Student: The target is 1-aminocyclopropane-1-carboxylate deaminase from Crocinitomicaceae. Where does our 72-residue minibinder sit on it?

Target: MNTSNSIIQKVHLPIQGGELFSFDVKRDDLIDPIISGNKWRKLEYSLEKAKQLGKSGVLTFGGPFSNHLIATAKAAADADLSAVGIVRGDELNVESNPTLRACNRYGMKLIFISRSEYKRKDELDYQKELANLYSSYFIIPEGGKNYFGVIGCQHILNEATIVYDHVYLAGGTGTTAAGVLLSAPEKTKVHVVSALKGNFMRQNVKELLMMVLQNKASVEEYMLSLFEVNAYHFGGYAKVNEELIDFINYVFQATKLKLDPIYTSKALFAMVSDYKSGKIKSTDKILFIHTGGLQGAKKWIDKIDYSIDIL

Starting binder: MLSDEEAYEIFKEFYKKHRLAFIDAGPEDLEDYHNYLLEEYGITNPYDIIKQFQLFNNFFFDEEFRKKIENA

Folding the sequences together gives this model.
């Protein structure tokens, strides 16, 4: 896979009072025109490992509308590997929705299991049973959340030519954050912006770092550089929705950056808010990693009306 | 753009149609919900997307809202 399309570009965003906020953007959203965002980085080394082990394919897990399932089906097909997808929902079949039909068209064999069985997907005994039953398949956990996914995501920051004081990225399963954290110099603060309430991101990153480092003291040292920003809201619609939508449109008009409304927009919004509050300074070297956001966001980003005049 | 009531009814239909597949939902299912909105309803407006994700988050973090959906 060629990641040369993920350029680093300087961005100048006018903010309140005519001040320009300047930062770099890592364009992981541009890596692949079909596989959304940086999901390829999470899969590349798992696919390579499958081939190194002489496996005929990969086996993974997902819900019925899983972006990870589609990404795995397409990536395996491109790599001339077979694919098996274990889907939560034994009431479903290949024809149940467009996502499952697309997985099937890419050649993925879909196996539908009960929710009770699906809960066992992370149990060691269950994984051993699957490895024996599907011995010609390399097992990739749900969301690509494994050692190889972390290794792939290290390359995001390793492709940078300068050392940053602050790195911002949208949160998901924690794999991207773990890879960035591992590759970050000691002085670099890694800010992960979560769309969901709870402590999932920090715990997931710790577990992923433990897979790679296998040393608790080392994991705790890296975690000192991780800063979680919670960007979730509940309740009324109007105030929060309008401000974020205004921000998305403004950023596009001022910079031509396209942000999805759930992940990358909230991440950049948090970064700009931190700048306005003085948590990060104009003299700091700042990187925003544009992870691409939602898989459907390529089609949604092209359909988002960034030209709507709200006035 | 969806009214608050229209957005609520779409989430209710999502839960009713896929409840067995989503009853143990977690972070991965937030991304799946985005695909559902596009594929089943053609929802592409960022305002409507944000409304729907707020309803999804309320289901997990507001017990009164969750019980209302489960009992409907």
């Amino acid at each position: 896979m060629n990641t040369s399309n993920s350029i680093i570009q300087k961005v100048h965003l006018p903010i309140q009072g005519g001040e320009l906020f300047s930062f770099d953007v890592k364009r992981d959203d541009l890596i692949d025109p079909i596989i959304s965002g940086n999901k390829w980085r999470k899969l590349e080394y798992s696919l390579e490992k499958a081939k190194q082990l002489g496996k005929s394919g990969v086996l993974t897990f997902g819900g019925p509308f899983s972006n990870h399932l589609i990404a795995t089906a397409k990536a395996a097909a491109d790599a001339d590997l077979s694919a098996v997808g274990i889907v939560r929902g034994d009431e479903l079949n290949v024809e149940s929705n467009p996502t499952l039909r697309a997985c099937n068209r890419y050649g993925m064999k879909l196996i539908f299991i009960s929710r009770s069985e699906y809960k066992r997907k992370d149990e060691l005994d269950y994984q051993k049973e699957l490895a024996n039953l599907y011995s010609s398949y390399f097992i990739i956990p749900e969301g690509g959340k494994n050692y190889f996914g972390v290794i792939g995501c290290q390359h995001i920051l390793n492709e940078a030519t300068i050392v940053y004081d602050h790195v911002y990225l949208a949160g998901g399963t924690g794999t991207t954050a773990a890879g960035v954290l591992l590759s970050a110099p000691e002085k670099t603060k890694v800010h992960v912006v979560s769309a969901l309430k709870g402590n999932f991101m920090r715990q997931n990153v710790k577990e992923l770092l433990m897979m790679v480092l296998q040393n608790k003291a080392s994991v705790e040292e890296y975690m000192l550089s991780l800063f979680e920003v919670n960007a979730y809201h509940f309740g009324g619609y109007a105030k929060v929705n309008e401000e974020l939508i205004d921000f998305i449109n403004y950023v596009f008009q001022a910079t031509k950056l396209k942000l999805d409304p759930i992940y990358t927009s909230k991440a950049l919004f948090a970064m700009v808010s931190d700048y306005k509050s003085g948590k990060i300074k104009s003299t700091d070297k700042i990187l925003f990693i544009h992870t691409g956001g939602l898989q459907g966001a390529k089609k949604w980003i092209d359909k988002i009306d960034y030209s709507i005049d709200i006035l | 753009m969806l009214s608050d009531e229209e957005a609520y009814e779409i989430f209710k239909e999502f839960y009713k149609k896929h409840r067995l597949a989503f009853i143990d939902a977690g972070p991965e299912d937030l991304e799946d919900y985005h695909n559902y909105l596009l594929e089943e309803y053609g929802i592409t407006n960022p305002y409507d997307i944000i409304k729907q994700f707020q309803l999804f988050n309320n289901f997990f973090f507001d017990e009164e809202f969750r019980k209302k959906i489960e009992n409907a």

Tutor: It spans loops and helices, from the target's Phe65, Arg88 and Arg115 to Leu196, Lys197 and a nonpolar patch around Ile245, Pro261 and Trp300. All structures and outcomes here are computed predictions that no measurement has verified.

Student: What does the replacement D32R do in helix 2?

Tutor: It ranks worse than the start. Binder Asp32 lies against target Phe65 and Ser66, hydrogen bonding to the serine's backbone. The arginine variant cannot be placed reliably, which suggests that this loop suits a short hydrogen bond acceptor.

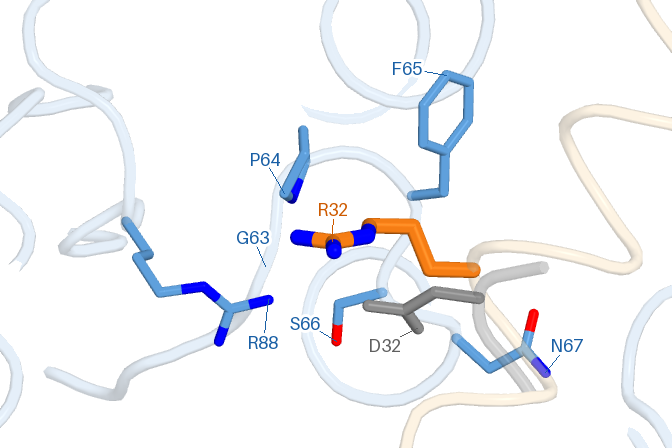
D32R overlaid on the earlier pose, with the old side chain gray, the new one orange, and target residues including Phe65, Ser66 and Asn67 blue. Only one of the repeated predictions is pictured each time, with dashes for its possible hydrogen bonds; the text counts only contacts that most of the models share.

Student: And H18Q/D24K/L30D/E39D?

Tutor: That is predicted to impair binding. Binder Asp24 forms salt bridges with target Arg115 and Lys119, which lysine would probably repel. Binder Glu39 hydrogen bonds to target Thr99, perhaps beyond aspartate's reach, while His18 and Leu30 only graze the target. The variant's position is uncertain, and no single replacement can be blamed.

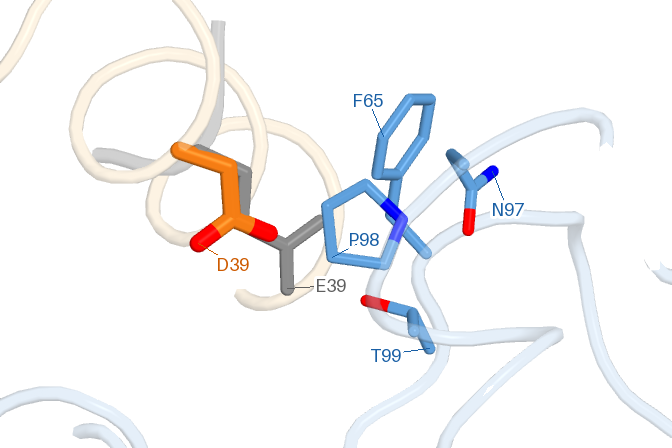
E39D overlaid on the earlier pose, near target Pro98 and Thr99.

Student: How about E31S/N35S in helix 2?

Tutor: The modelled interaction gets weaker. Binder Glu31 pairs with target Lys39 and touches Tyr263, while binder Asn35 hydrogen bonds to target Asn67 and the Phe65 backbone. Serines may be too short for these contacts, though there is no dependable pose to check.

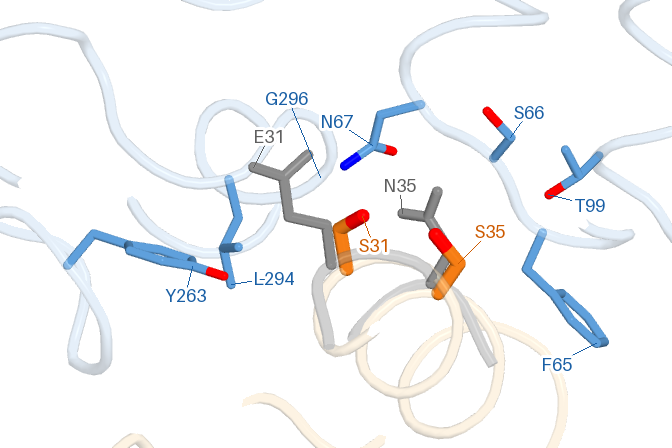
E31S/N35S overlaid on the earlier pose, near target Phe65, Asn67 and Tyr263.

Student: What comes of D32M/L38Y/Q54Y/N58F?

Tutor: It ranks worse, so the start remains the running best. The set removes the groups through which binder Asp32 and Gln54 bond to target Ser66 and Asn241. It also enlarges Leu38, beside target Trp300, and Asn58, which has no lasting partner. Lost bonds or crowding could explain the unsettled pose.

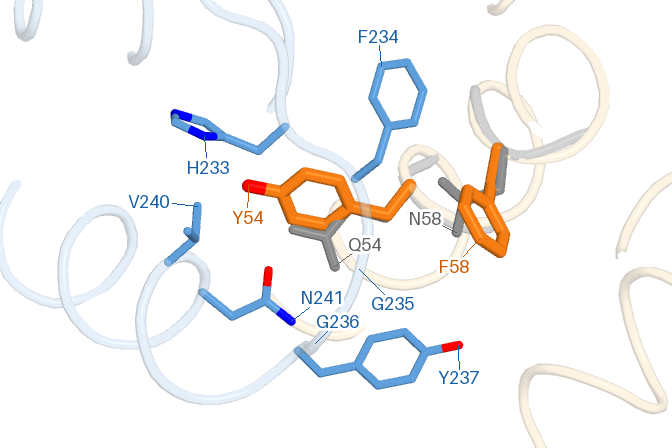
Q54Y/N58F overlaid on the earlier pose, near target Gly235, Tyr237 and Asn241.

Student: What about Q54E alone, in helix 3?

Tutor: It ranks far better and becomes the running best. Glu54 trades glutamine's hydrogen bond to target Asn241 for contact with Gly235. Binder Asn57 now meets target Leu196, and binder Asn58 hydrogen bonds to target Lys197. The benefit may come from seating this stretch of helix better.

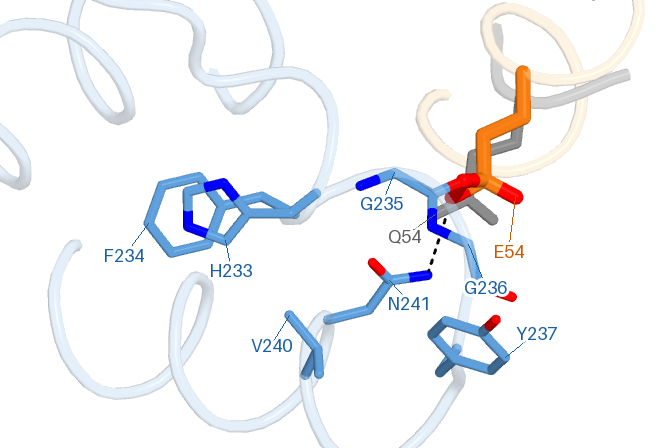
Q54E beside target Gly235, Tyr237 and Asn241.

Student: And adding N58D?

Tutor: That is expected to enhance affinity, and it is kept. The hydrogen bond to target Lys197 becomes a salt bridge, and Asp58 also touches target Tyr237 and bonds to the Ala238 backbone. Charge pairing plausibly outweighs the bond lost between binder Asn35 and target Asn67.

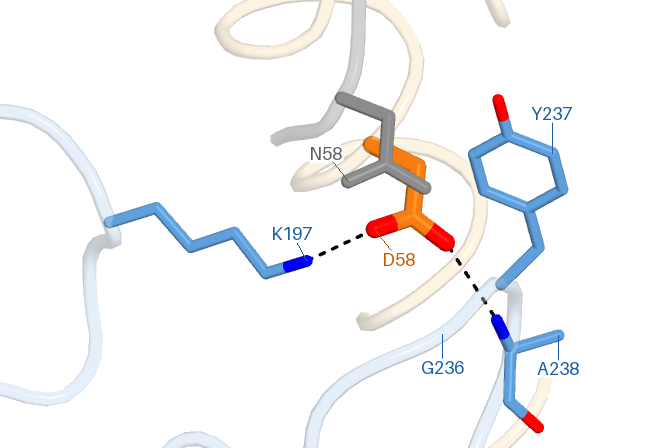
N58D with target Lys197, Tyr237 and Ala238.

Student: How does A25W/D58I fare?

Tutor: The modelled interaction gets much weaker. Ile58 still touches target Tyr237 and Ala238 but cannot pair with Lys197, and the binder shifts. In the binder's loop, Ala25 only brushes target Arg88, and tryptophan finds no stable partner. I suspect the lost charge, but this trial does not separate the replacements.

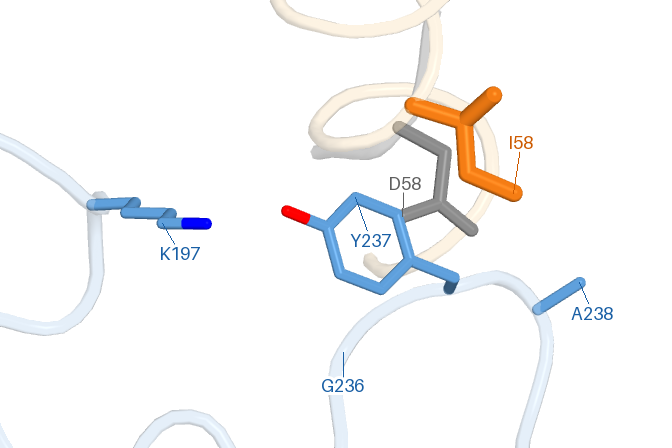
D58I with target Lys197, Tyr237 and Ala238.

Student: What does N57Q do in helix 3?

Tutor: It is expected to hurt considerably. Binder Asn57 hydrogen bonds to the backbones of target Ala195 and Lys197. Glutamine keeps the Lys197 bond but loses the other, and the binder moves. Its extra methylene may misalign the amide in this setting.

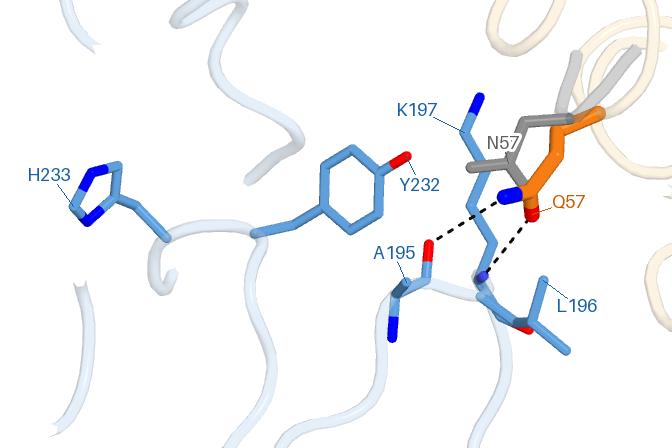
N57Q beside target Ala195, Leu196 and Lys197.

Student: And H34F/N57Q/F59Y/K67E?

Tutor: Together they are predicted to improve binding, and all are carried forward. Binder Phe34 rests on target Leu294, which histidine only skimmed. Gln57 now bonds to both the Ala195 and Lys197 backbones of the target, while binder Tyr59 and Glu67 make no persistent contact. Since N57Q alone ranks far worse, its effect seems to depend on the accompanying replacements.

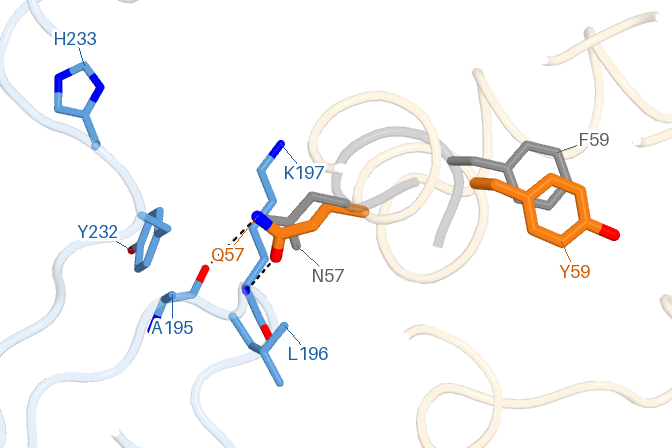
N57Q/F59Y with target Ala195, Leu196 and Lys197.

Student: What happens with E39F in helix 2?

Tutor: It ranks far worse. In the running best, binder Glu39 forms a salt bridge with target Lys299. Phenylalanine cannot supply that charge, which may be why the variant has no well-defined placement.

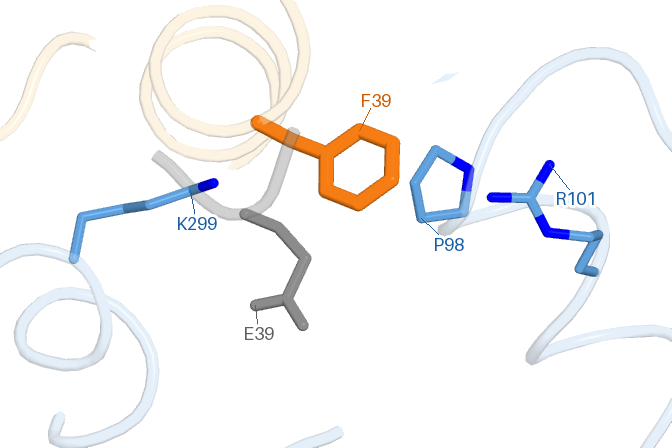
E39F near target Pro98, Arg101 and Lys299.

Student: And A21D/Y33F/N35A/Q57D?

Tutor: They are expected to reduce affinity sharply, and the pose becomes unreliable. A21D puts charge where alanine touches target Phe65. Y33F removes the hydroxyl that bonds to target Arg88, and N35A the amide that bonds to the target's Gly296 backbone. Q57D leaves no side-chain donor facing target Ala195 and Lys197. Any of these could contribute.

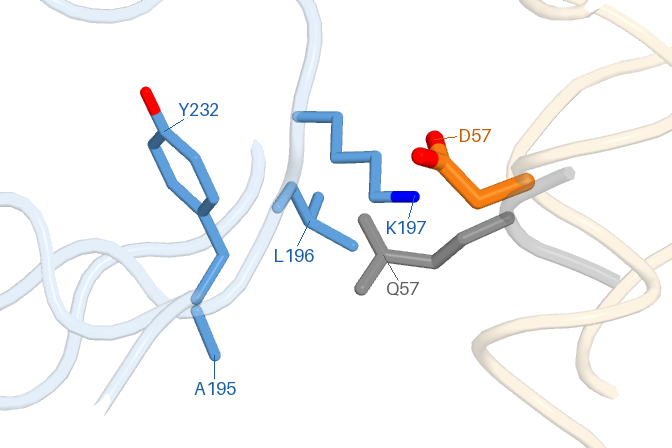
Q57D overlaid on the earlier pose, beside target Ala195, Leu196 and Lys197.

Student: What does the reversal F34H show?

Tutor: The modelled interaction gets far weaker. Histidine still touches target Leu294, but the binder shifts, and its Ala21 and Ile23 no longer lie against target Phe65 and Arg115. This isolates Phe34 as important in this background, probably because a nonpolar ring sits better against leucine.

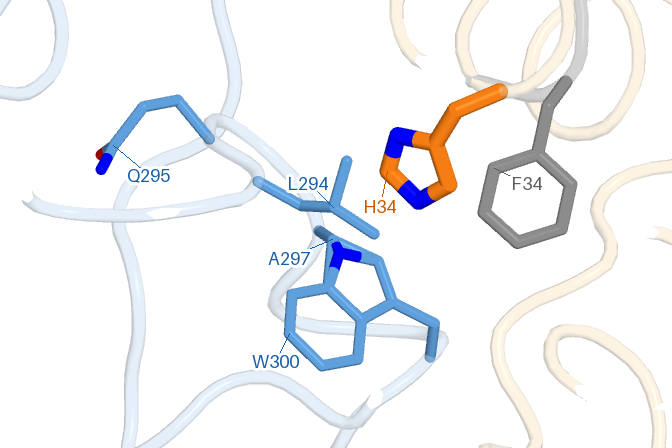
F34H near target Leu294 and Trp300.

Student: How does D32R do on the current running best?

Tutor: It ranks far worse. Here binder Asp32 touches target Phe65 and Ser66 and bonds to Asn67 through both backbone and side chain. Arginine keeps the Ser66 contact and gains a salt bridge to target Glu142, but the Asn67 bonds go, as does the bridge from binder Asp29 to target Arg88. The new ion pair apparently cannot replace that network.

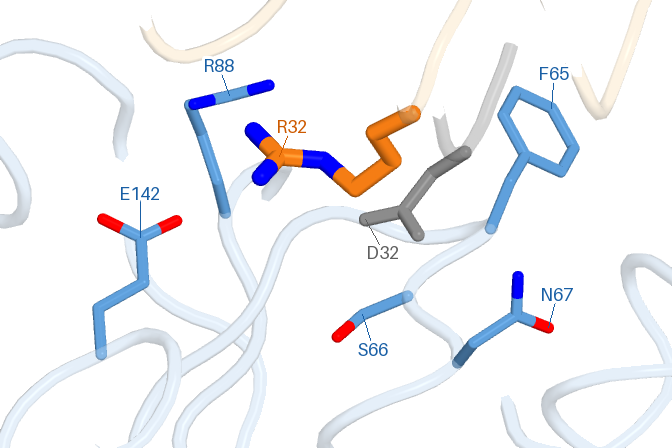
D32R among target Ser66, Asn67, Arg88 and Glu142.

Student: And E54F?

Tutor: The ranking is essentially unchanged, so Glu54 stays. Both side chains lean on target Tyr237, and phenylalanine adds Gly236, while contacts elsewhere come and go. Despite the earlier gain from Q54E, negative charge here seems dispensable by this stage.

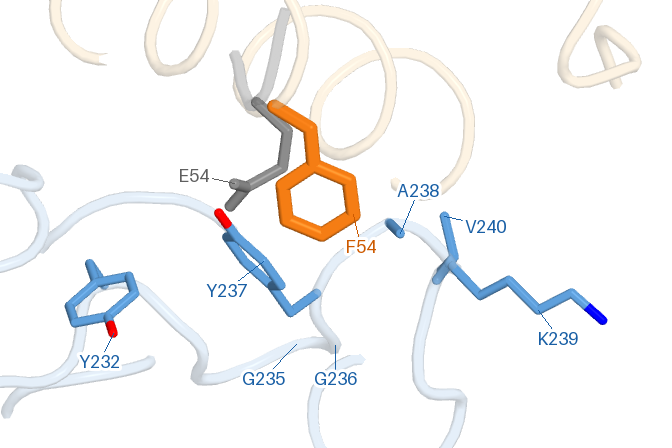
E54F beside target Gly236 and Tyr237.

Student: What about Q52L/E63P, in helices 3 and 4?

Tutor: The pair is expected to help and is kept. Neither position holds a contact with the target before or after, although binder Asp24 now lies against target Arg115. The contacts do not really explain the gain; an effect on the binder's own fold is possible.

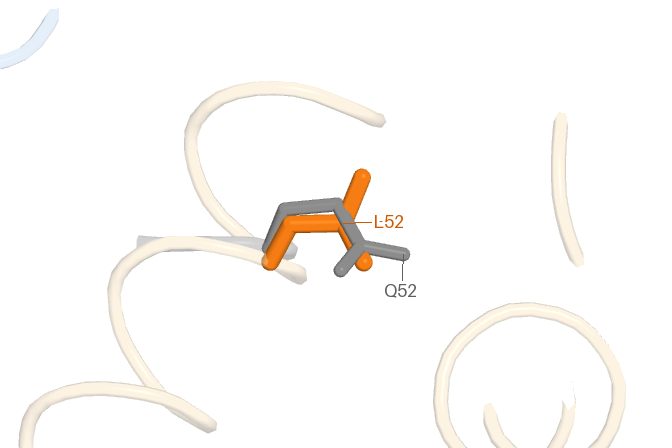
Q52L, with no target residue close enough to draw.

Student: Which design is best overall?

Tutor: That one, carrying H34F/Q52L/Q54E/N57Q/N58D/F59Y/E63P/K67E. It ranks far better than the start, and its interface is predicted with confidence.

Final binder: MLSDEEAYEIFKEFYKKHRLAFIDAGPEDLEDYFNYLLEEYGITNPYDIIKLFELFQDYFFDPEFREKIENA

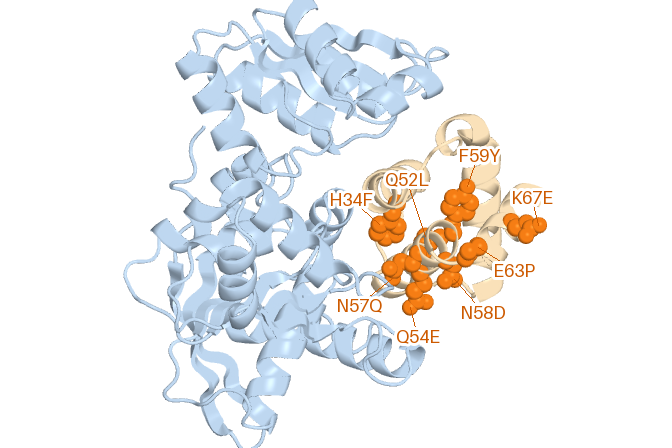
The final complex, with the target pale blue, the binder pale orange and side chains that differ from the start as orange spheres.

Student: So what does this target want from a binder?

Tutor: The predictions favor acidic side chains facing its basic ones: binder Asp58 at Lys197, Glu39 at Lys299, Asp24 at Lys119 and Asp29 at Arg88. They also favor a short acceptor, Asp32, at the target's Phe65 to Asn67 stretch, and a nonpolar ring, Phe34, on target Leu294. Binder position 57 suits an amide that reaches the target's Ala195 and Lys197 backbones, with glutamine favored only alongside other replacements. Binder Pro46, Ile49, Ile50 and Phe53 cover the nonpolar patch, though no trial varies them, and position 54 accepts glutamate or phenylalanine.

The predictions argue against arginine at binder position 32, phenylalanine at 39 and restoring histidine at 34. Less certainly, since those replacements come in groups, they also disfavor giving up the acids at 24 and 58 or shortening Asn35.